Researcher: Here is the target, the K(+)/H(+) antiporter NhaP2 from Pseudomonas, possibly only one domain of it: MFSQAPQRGLDLRFFGDFVLEGDAQLGAVSALYGLKLEGIDPDMPLSRFITQKVGGAPVVGDQVEWNNTIWTVAVMDGNKIGKVGVRFPEGSRPGPGLFL
The starting binder is an antibody Fv, heavy chain then light chain: VH: QVQLVQSGAEVKKPGSSVKVSCKASGGLSSVYYLSWVRQAPGQGLEWMGWINPQIRLANYAQKFQGRVIITADESSNTAYMELNSLKSEDTAVYYCAKALDLIDDGVIVYRNPAFAIWGQGTMVTVSS VL: DIVLTQTPLSLPVSLGDQASISCRSSQSLLGSNGNTYLHWYLQKPGQSPKLLIYKASNRASGVPDRFSGSGSGTDFTLKISRVEAEDLGVYFCSQSVRSDTTTFGAGTKLELK

Co-folded model of the target and the binder:
């Protein structure tokens, strides 16, 4: 049974401004991007957070909006989310040159 | 209030292709999942696939893999479903449908949980 | 593939009757977050399908409270407490446990005796 789209030809830049490892901890991600982390375990991996919100088996392209930011499953690693795209709203995007 | 407006009915010969359009009146920028569902006369509903225009990703039901192409043109706010190598069994009404957006404790989940908004349908008749 | 089996396929009623339609899934539709990914639609003659119930028991906007959904796991029921003429048509259940596959039941035709 074929249950998800082939990933061939995917351009990860369409999945977000940044691509994070699914194992990145929410506390570290929130600190890096200045996001609010209220009532959520800061040690929780990003992959587990998204899986809990999606509620089923995650697939490439599943998306959540959290902290006014779009989080997209970009790459699966077996049954676990391997990489997550992060897209910020226009005008709030962390710029690499603003603090270098 | 997104509305989905589809192209008009088509009559096609076996072996040809059809391309049905679905225009989103609120724009495609807020559409995360758009599905195509068909219904043969007097029959049930059959999901064909979806497109997520935000990430340019399409997914197809196994039955239609290799015959269906689902695309989106963001500049015209229009999605398309193209079905190739038509047979008489492809005679059906073809619908586009948008998933219900769900909010769970301040998190919007864009999974495809249910089809909240449907186009009016496009009758495609395949006859020799 | 997750198969949905609806019973009955045809349900003759009189106006004012209570009606009950079953949908059975070949696999659990319960997600890891406790949500159940089963949905109900009504298609009236000549119209597009219309969402009635999502996630087993939640009424969609504008759906009268005479419609209720129940069930969990694999066995689901749609009930109409008092059938009105505008309720006639074909009812479909569907599942969306994974976002890359969606399946529908074969439909239940609610019709006058």
Numbering runs sequentially along each chain, and H: and L: mark the binder's residues. Which part of the target does the binder sit on?

Modeller: A patch made of the helix residues F14, F15, F49 and T51 to V54, the loop G55 to V60, and the strands G61 to W66, I70 and T72. In the starting model, CDR-H3 runs along the strand, where H:I108 and H:Y110 pair backbone to backbone with the target's E65 and Q63. H:D104 forms a salt bridge with the target's K53. CDR-H1 and CDR-H2 cover the target's F14, F15, G61, D62 and Q63, while the light chain holds the loop around G55 to V59. All of this is computed, not measured: the structures are models, and each verdict on binding comes from how a structure prediction model scores the interface.

Researcher: Take a first variant with three substitutions: H:N52Y and H:R56Y in CDR-H2, and L:Y37W in CDR-L1. How does it do?

Modeller: It ranks far worse by the score, so the starting design remains the incumbent. H:Y52 keeps the hydrogen bond that H:N52 makes to the target's Q63, and adds contact with G61. H:Y56 still touches F14, and L:W37 trades a hydrogen bond to the backbone of V54 for one to G55. Elsewhere, H:D104 loses its salt bridge with K53, though H:D105 gains one. Three bulky aromatics may crowd the site, but this variant can't say which one matters.

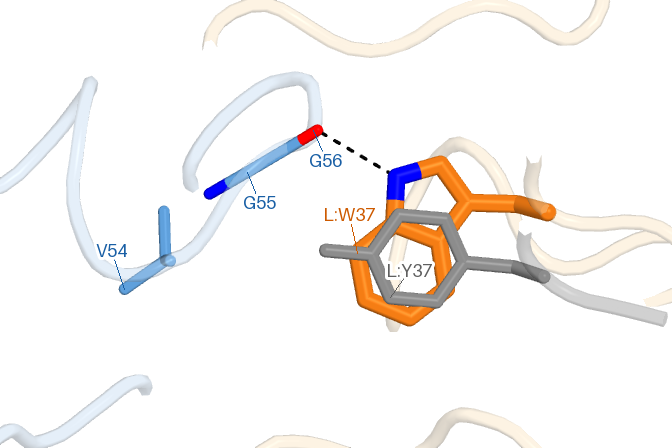
Close-up of L:Y37W near the target's V54, G55 and G56, with the old side chain gray, the new one orange and the target's residues blue. Each close-up shows one of several predicted models, with close polar atoms joined by dashes; the text counts only contacts that most of the models share.

Researcher: What about CDR-H3, with H:V107I, H:I108L and H:Y110F together?

Modeller: Computed binding goes down, and the incumbent stays. The backbone pairing with the target's Q63 and E65 survives. What goes is the hydrogen bond from H:Y110 to E65, since phenylalanine has no hydroxyl to make it. H:I107 shifts from V64 toward F49, and H:D104 loses its salt bridge with K53. Any of these could contribute; the three substitutions aren't separated.

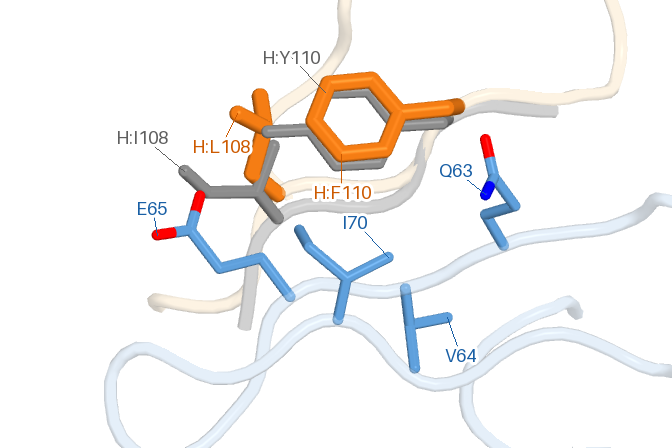
Close-up of H:Y110F and H:I108L beside the target's Q63, V64, E65 and I70.

Researcher: Try H:N52Y by itself, then.

Modeller: Alone, it's still far inferior by the score, and it isn't kept. The model no longer places this residue with confidence, so there are no new contacts to read. In the incumbent, H:N52 is a small polar side chain bonded to the target's Q63. Tyrosine can make that bond too, as the first variant shows, so the likelier problem is its size.

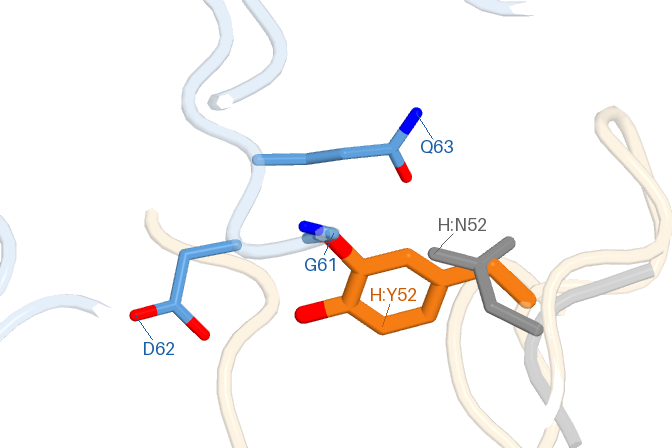
Close-up of H:N52Y near the target's G61, D62 and Q63.

Researcher: Next is H:V109I, which adds one carbon in the middle of CDR-H3.

Modeller: This one ranks better and becomes the new incumbent. H:V109 lies against the target's K53 and V64; H:I109 stays on K53 but no longer reaches V64. H:D104 gains contact with K53, while H:R111 gives up a hydrogen bond to the backbone of V54. That tally doesn't clearly explain the gain. A slightly larger greasy side chain may simply cover K53's carbon chain better.

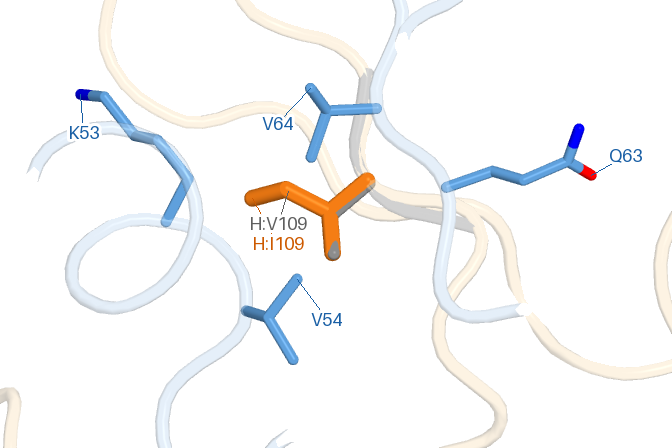
Close-up of H:V109I near the target's K53, V54, Q63 and V64.

Researcher: Does H:I103Y, near the start of CDR-H3, add anything?

Modeller: It's level with the incumbent by the score, so it isn't carried forward. Neither side chain has a steady contact with the target. H:I109 picks up contact with V54, but that doesn't move the prediction. A position this far from the target probably has little to offer directly.

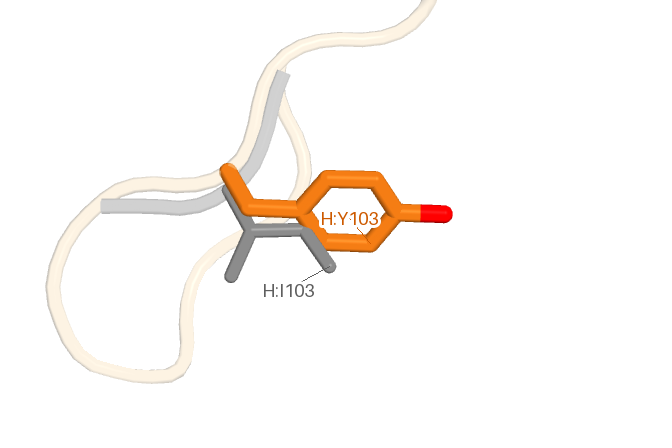
Close-up of H:I103Y, where no target residue is close enough to be drawn.

Researcher: At the other end of the loop, how does H:R111F fare?

Modeller: It's predicted to diminish binding by a large margin, and the incumbent holds. There, H:R111 rests on the target's V54 and forms a salt bridge with D62. H:F111 only lies against D62. An uncharged ring can't replace that charge pairing, which probably accounts for much of the loss.

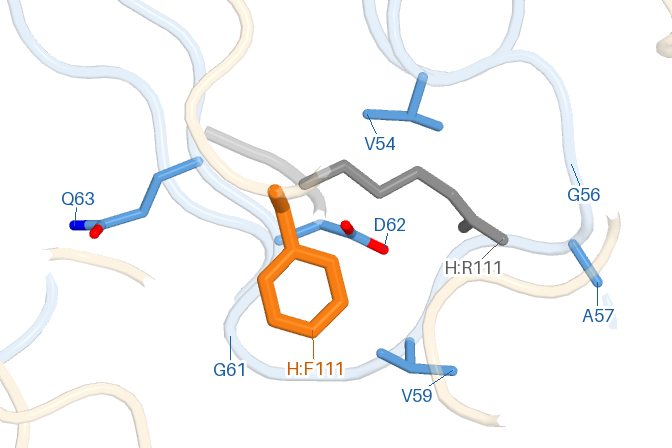
Close-up of H:R111F among the target's V54, G56, A57, V59, G61, D62 and Q63.

Researcher: Now a triple: H:Y33H in CDR-H1, with H:D104S and H:D105Q in CDR-H3.

Modeller: The variant ranks worse, and it's dropped. H:Y33 hydrogen-bonds to the target's D62 and to the backbone of G61 and D62; H:H33 makes only slight contact there. H:S104 has no steady contact, so the salt bridge between H:D104 and K53 is gone. H:D105 hardly meets K53, before or after. Losing the acid opposite a lysine is a plausible cause, but the histidine may share the blame.

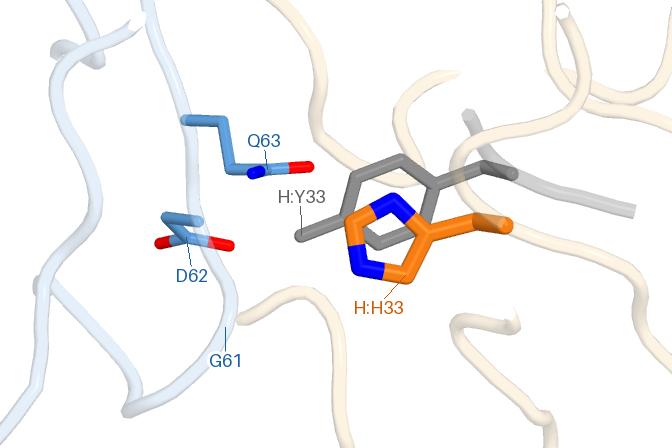
Close-up of H:Y33H near the target's G61, D62 and Q63.

Researcher: And on the light chain, L:R98P in CDR-L3?

Modeller: Far worse by the score, so the arginine stays. L:R98 lies along the target's A57, whereas L:P98 touches G55 instead. Contacts also vanish on the heavy chain: H:Y33 with the backbone of G61, H:I55 with T72, and H:R56 with F14. Proline is shorter and stiffer than arginine, which may disturb how the whole binder settles.

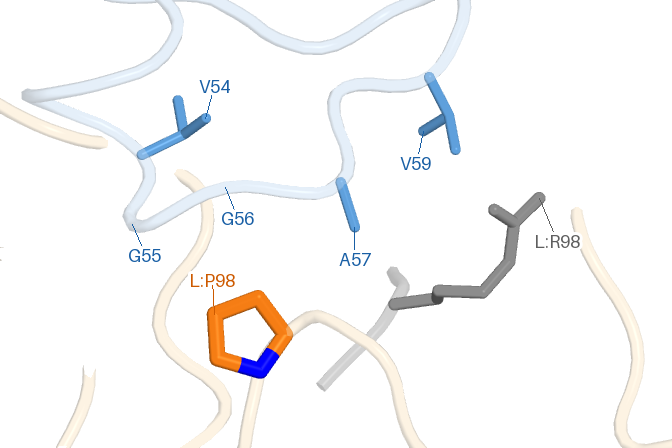
Close-up of L:R98P near the target's V54, G55, G56, A57 and V59.

Researcher: Back to the acid facing the target's K53. What does H:D104H do on its own?

Modeller: Computed binding drops sharply, and the incumbent is unchanged. H:D104 touches K53, pairs with its charge and hydrogen-bonds to it through its own backbone. H:H104 keeps only the touch. H:D105 forms a salt bridge with K53 in its place, yet the score doesn't recover. Histidine lacks the negative charge that suits a lysine, and a neighbour's acid seems a poor substitute.

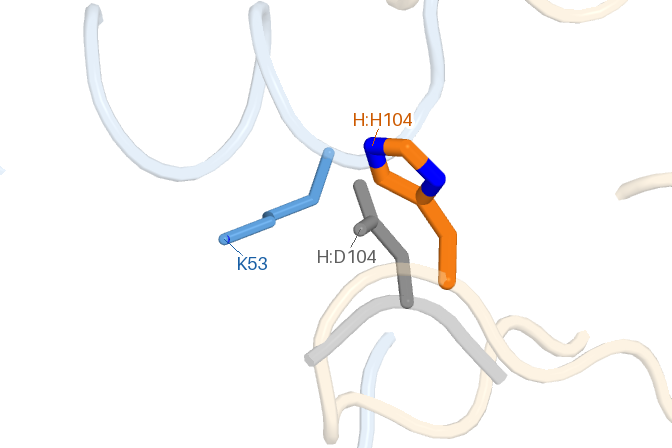
Close-up of H:D104H beside the target's K53.

Researcher: Could a positive charge help at the tip of CDR-H2, with H:Q54R?

Modeller: No, it's inferior by the score and isn't adopted. H:Q54 only grazes the target's F14 and Q63. H:R54 brings its positive charge close to the target's R87, and like charges repel, which is the likely reason for the loss.

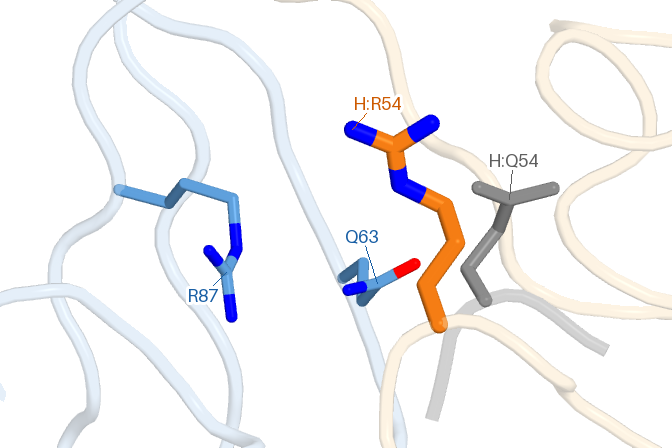
Close-up of H:Q54R near the target's Q63 and R87.

Researcher: H:D105 makes little contact. Is it free to become proline, as H:D105P?

Modeller: Apparently not: this variant ranks far worse, and the aspartate is retained. The slight contact with the target's K53 disappears, but the bigger change is next door. H:D104 loses both its salt bridge and its packing with K53, and H:Y110 loses some contact with E65. Proline's rigidity probably alters the loop that presents H:D104.

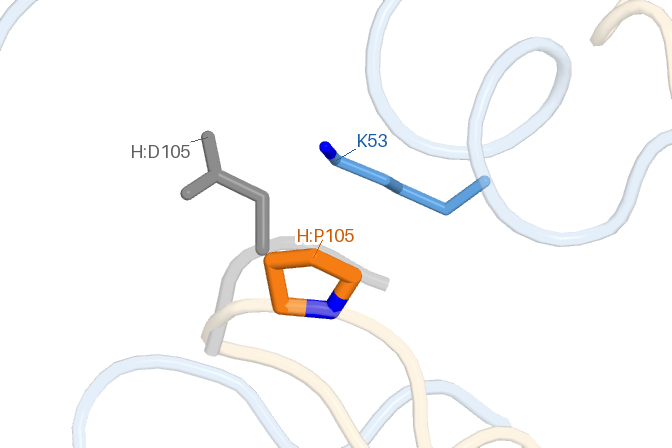
Close-up of H:D105P near the target's K53.

Researcher: What if three CDR-H3 positions change at once: H:G106K, H:V107F and H:Y110E?

Modeller: Predicted binding falls a long way, and the incumbent stands. None of the three new residues is placed with confidence, so their contacts can't be read. In the incumbent, H:V107 fills a space between the target's K53, V64 and W66, and H:Y110 hydrogen-bonds to E65. A glutamate at 110 would set one negative charge against another, a possible cause that this triple can't isolate.

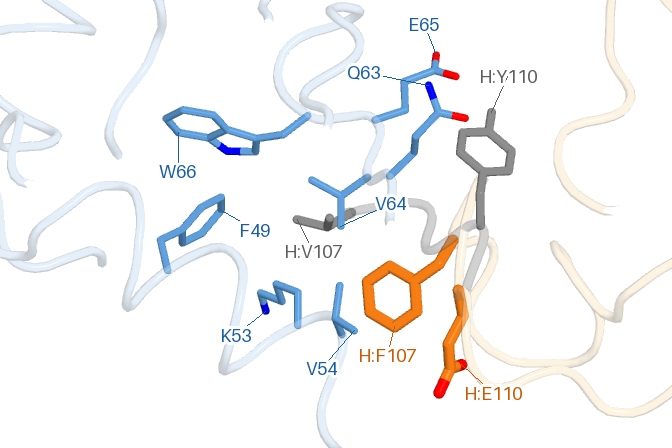
Close-up of H:V107F and H:Y110E, laid onto the earlier design's pose, with the target's F49, K53, V54, Q63, V64, E65 and W66.

Researcher: Another triple: H:Y33K in CDR-H1, H:R111A in CDR-H3 and L:Y37F in CDR-L1.

Modeller: It's superior by the score, so all three substitutions enter the incumbent. H:K33 replaces tyrosine's hydrogen bonds with a salt bridge to the target's D62. H:A111 gives up arginine's salt bridge to that same D62 but still touches it and V54. L:F37 loses a hydrogen bond to the backbone of V54 and spreads over G55 and G56. The lysine may take over the charge pairing that H:R111F lost without replacement, though the credit can't be divided among the three.

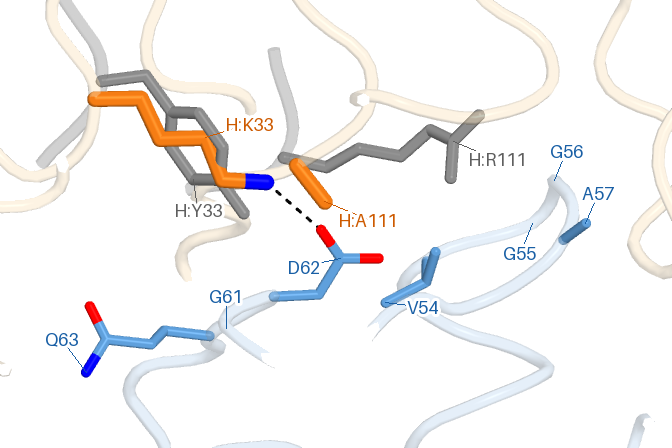
Close-up of H:R111A and H:Y33K near the target's V54, G55, G56, A57, G61, D62 and Q63.

Researcher: Suppose two of those positions' neighbours move: H:I109V and H:N112G, together with L:F37Y.

Modeller: That variant ranks worse, so the incumbent keeps its isoleucine, asparagine and phenylalanine. H:V109 regains the target's V64, and L:Y37 regains its hydrogen bond to the backbone of V54. Against that, H:A111 loses V54, L:S32 loses a hydrogen bond to the backbone of G55, and H:G112 drops a slight contact. The smaller side chain at 109 may matter, in line with the gain from H:V109I, but the effects aren't separated.

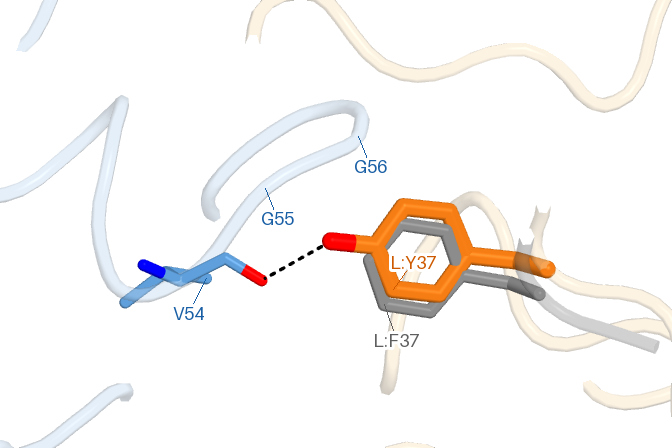
Close-up of L:F37Y near the target's V54, G55 and G56.

Researcher: Which design comes out on top, then?

Modeller: The one carrying H:V109I, H:Y33K, H:R111A and L:Y37F. It ranks far better than the start by the score, and its interface is modelled with confidence. Whether it really binds is unknown.
Final design, heavy chain then light chain: VH: QVQLVQSGAEVKKPGSSVKVSCKASGGLSSVYKLSWVRQAPGQGLEWMGWINPQIRLANYAQKFQGRVIITADESSNTAYMELNSLKSEDTAVYYCAKALDLIDDGVIIYANPAFAIWGQGTMVTVSS VL: DIVLTQTPLSLPVSLGDQASISCRSSQSLLGSNGNTFLHWYLQKPGQSPKLLIYKASNRASGVPDRFSGSGSGTDFTLKISRVEAEDLGVYFCSQSVRSDTTTFGAGTKLELK

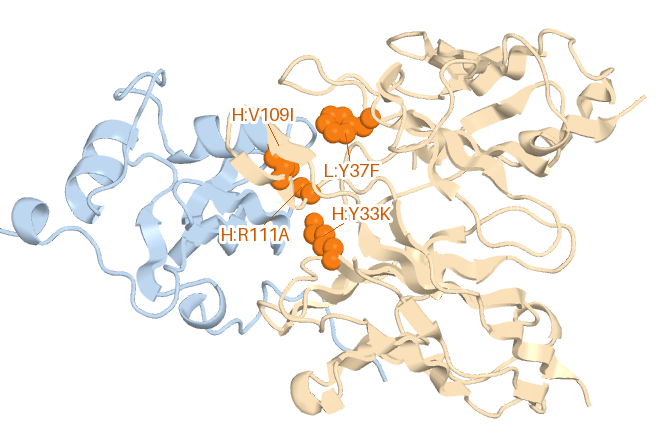
The whole final complex, with the target pale blue, the binder pale orange and the side chains that differ from the start shown as orange spheres.

Researcher: So what does this target want from a binder?

Modeller: The predictions favor opposite charges at two points. The target's K53 wants an acid at H:104: histidine there scores far worse, and serine appears in a losing triple. H:105 is best left as aspartate, since proline there costs H:D104 its grip. The target's D62 seems to want a positive partner, either H:R111 or, in the final design, H:K33 with a small alanine at 111.

Along the strand, H:I108 and H:Y110 pair with the target's E65 and Q63. Tyrosine at 110 also bonds to E65, and both variants that replace it lose, though always alongside other changes. Greasy side chains suit H:107 and H:109, with isoleucine favored over valine at 109.

In CDR-H2, keep H:52 small and polar, and keep positive charge at H:54 away from the target's R87. On the light chain, L:S32 and L:N33 hold the loop around G55, and L:R98 is favored over proline. Phenylalanine at L:37 belongs to the best design, but its own share remains unproven.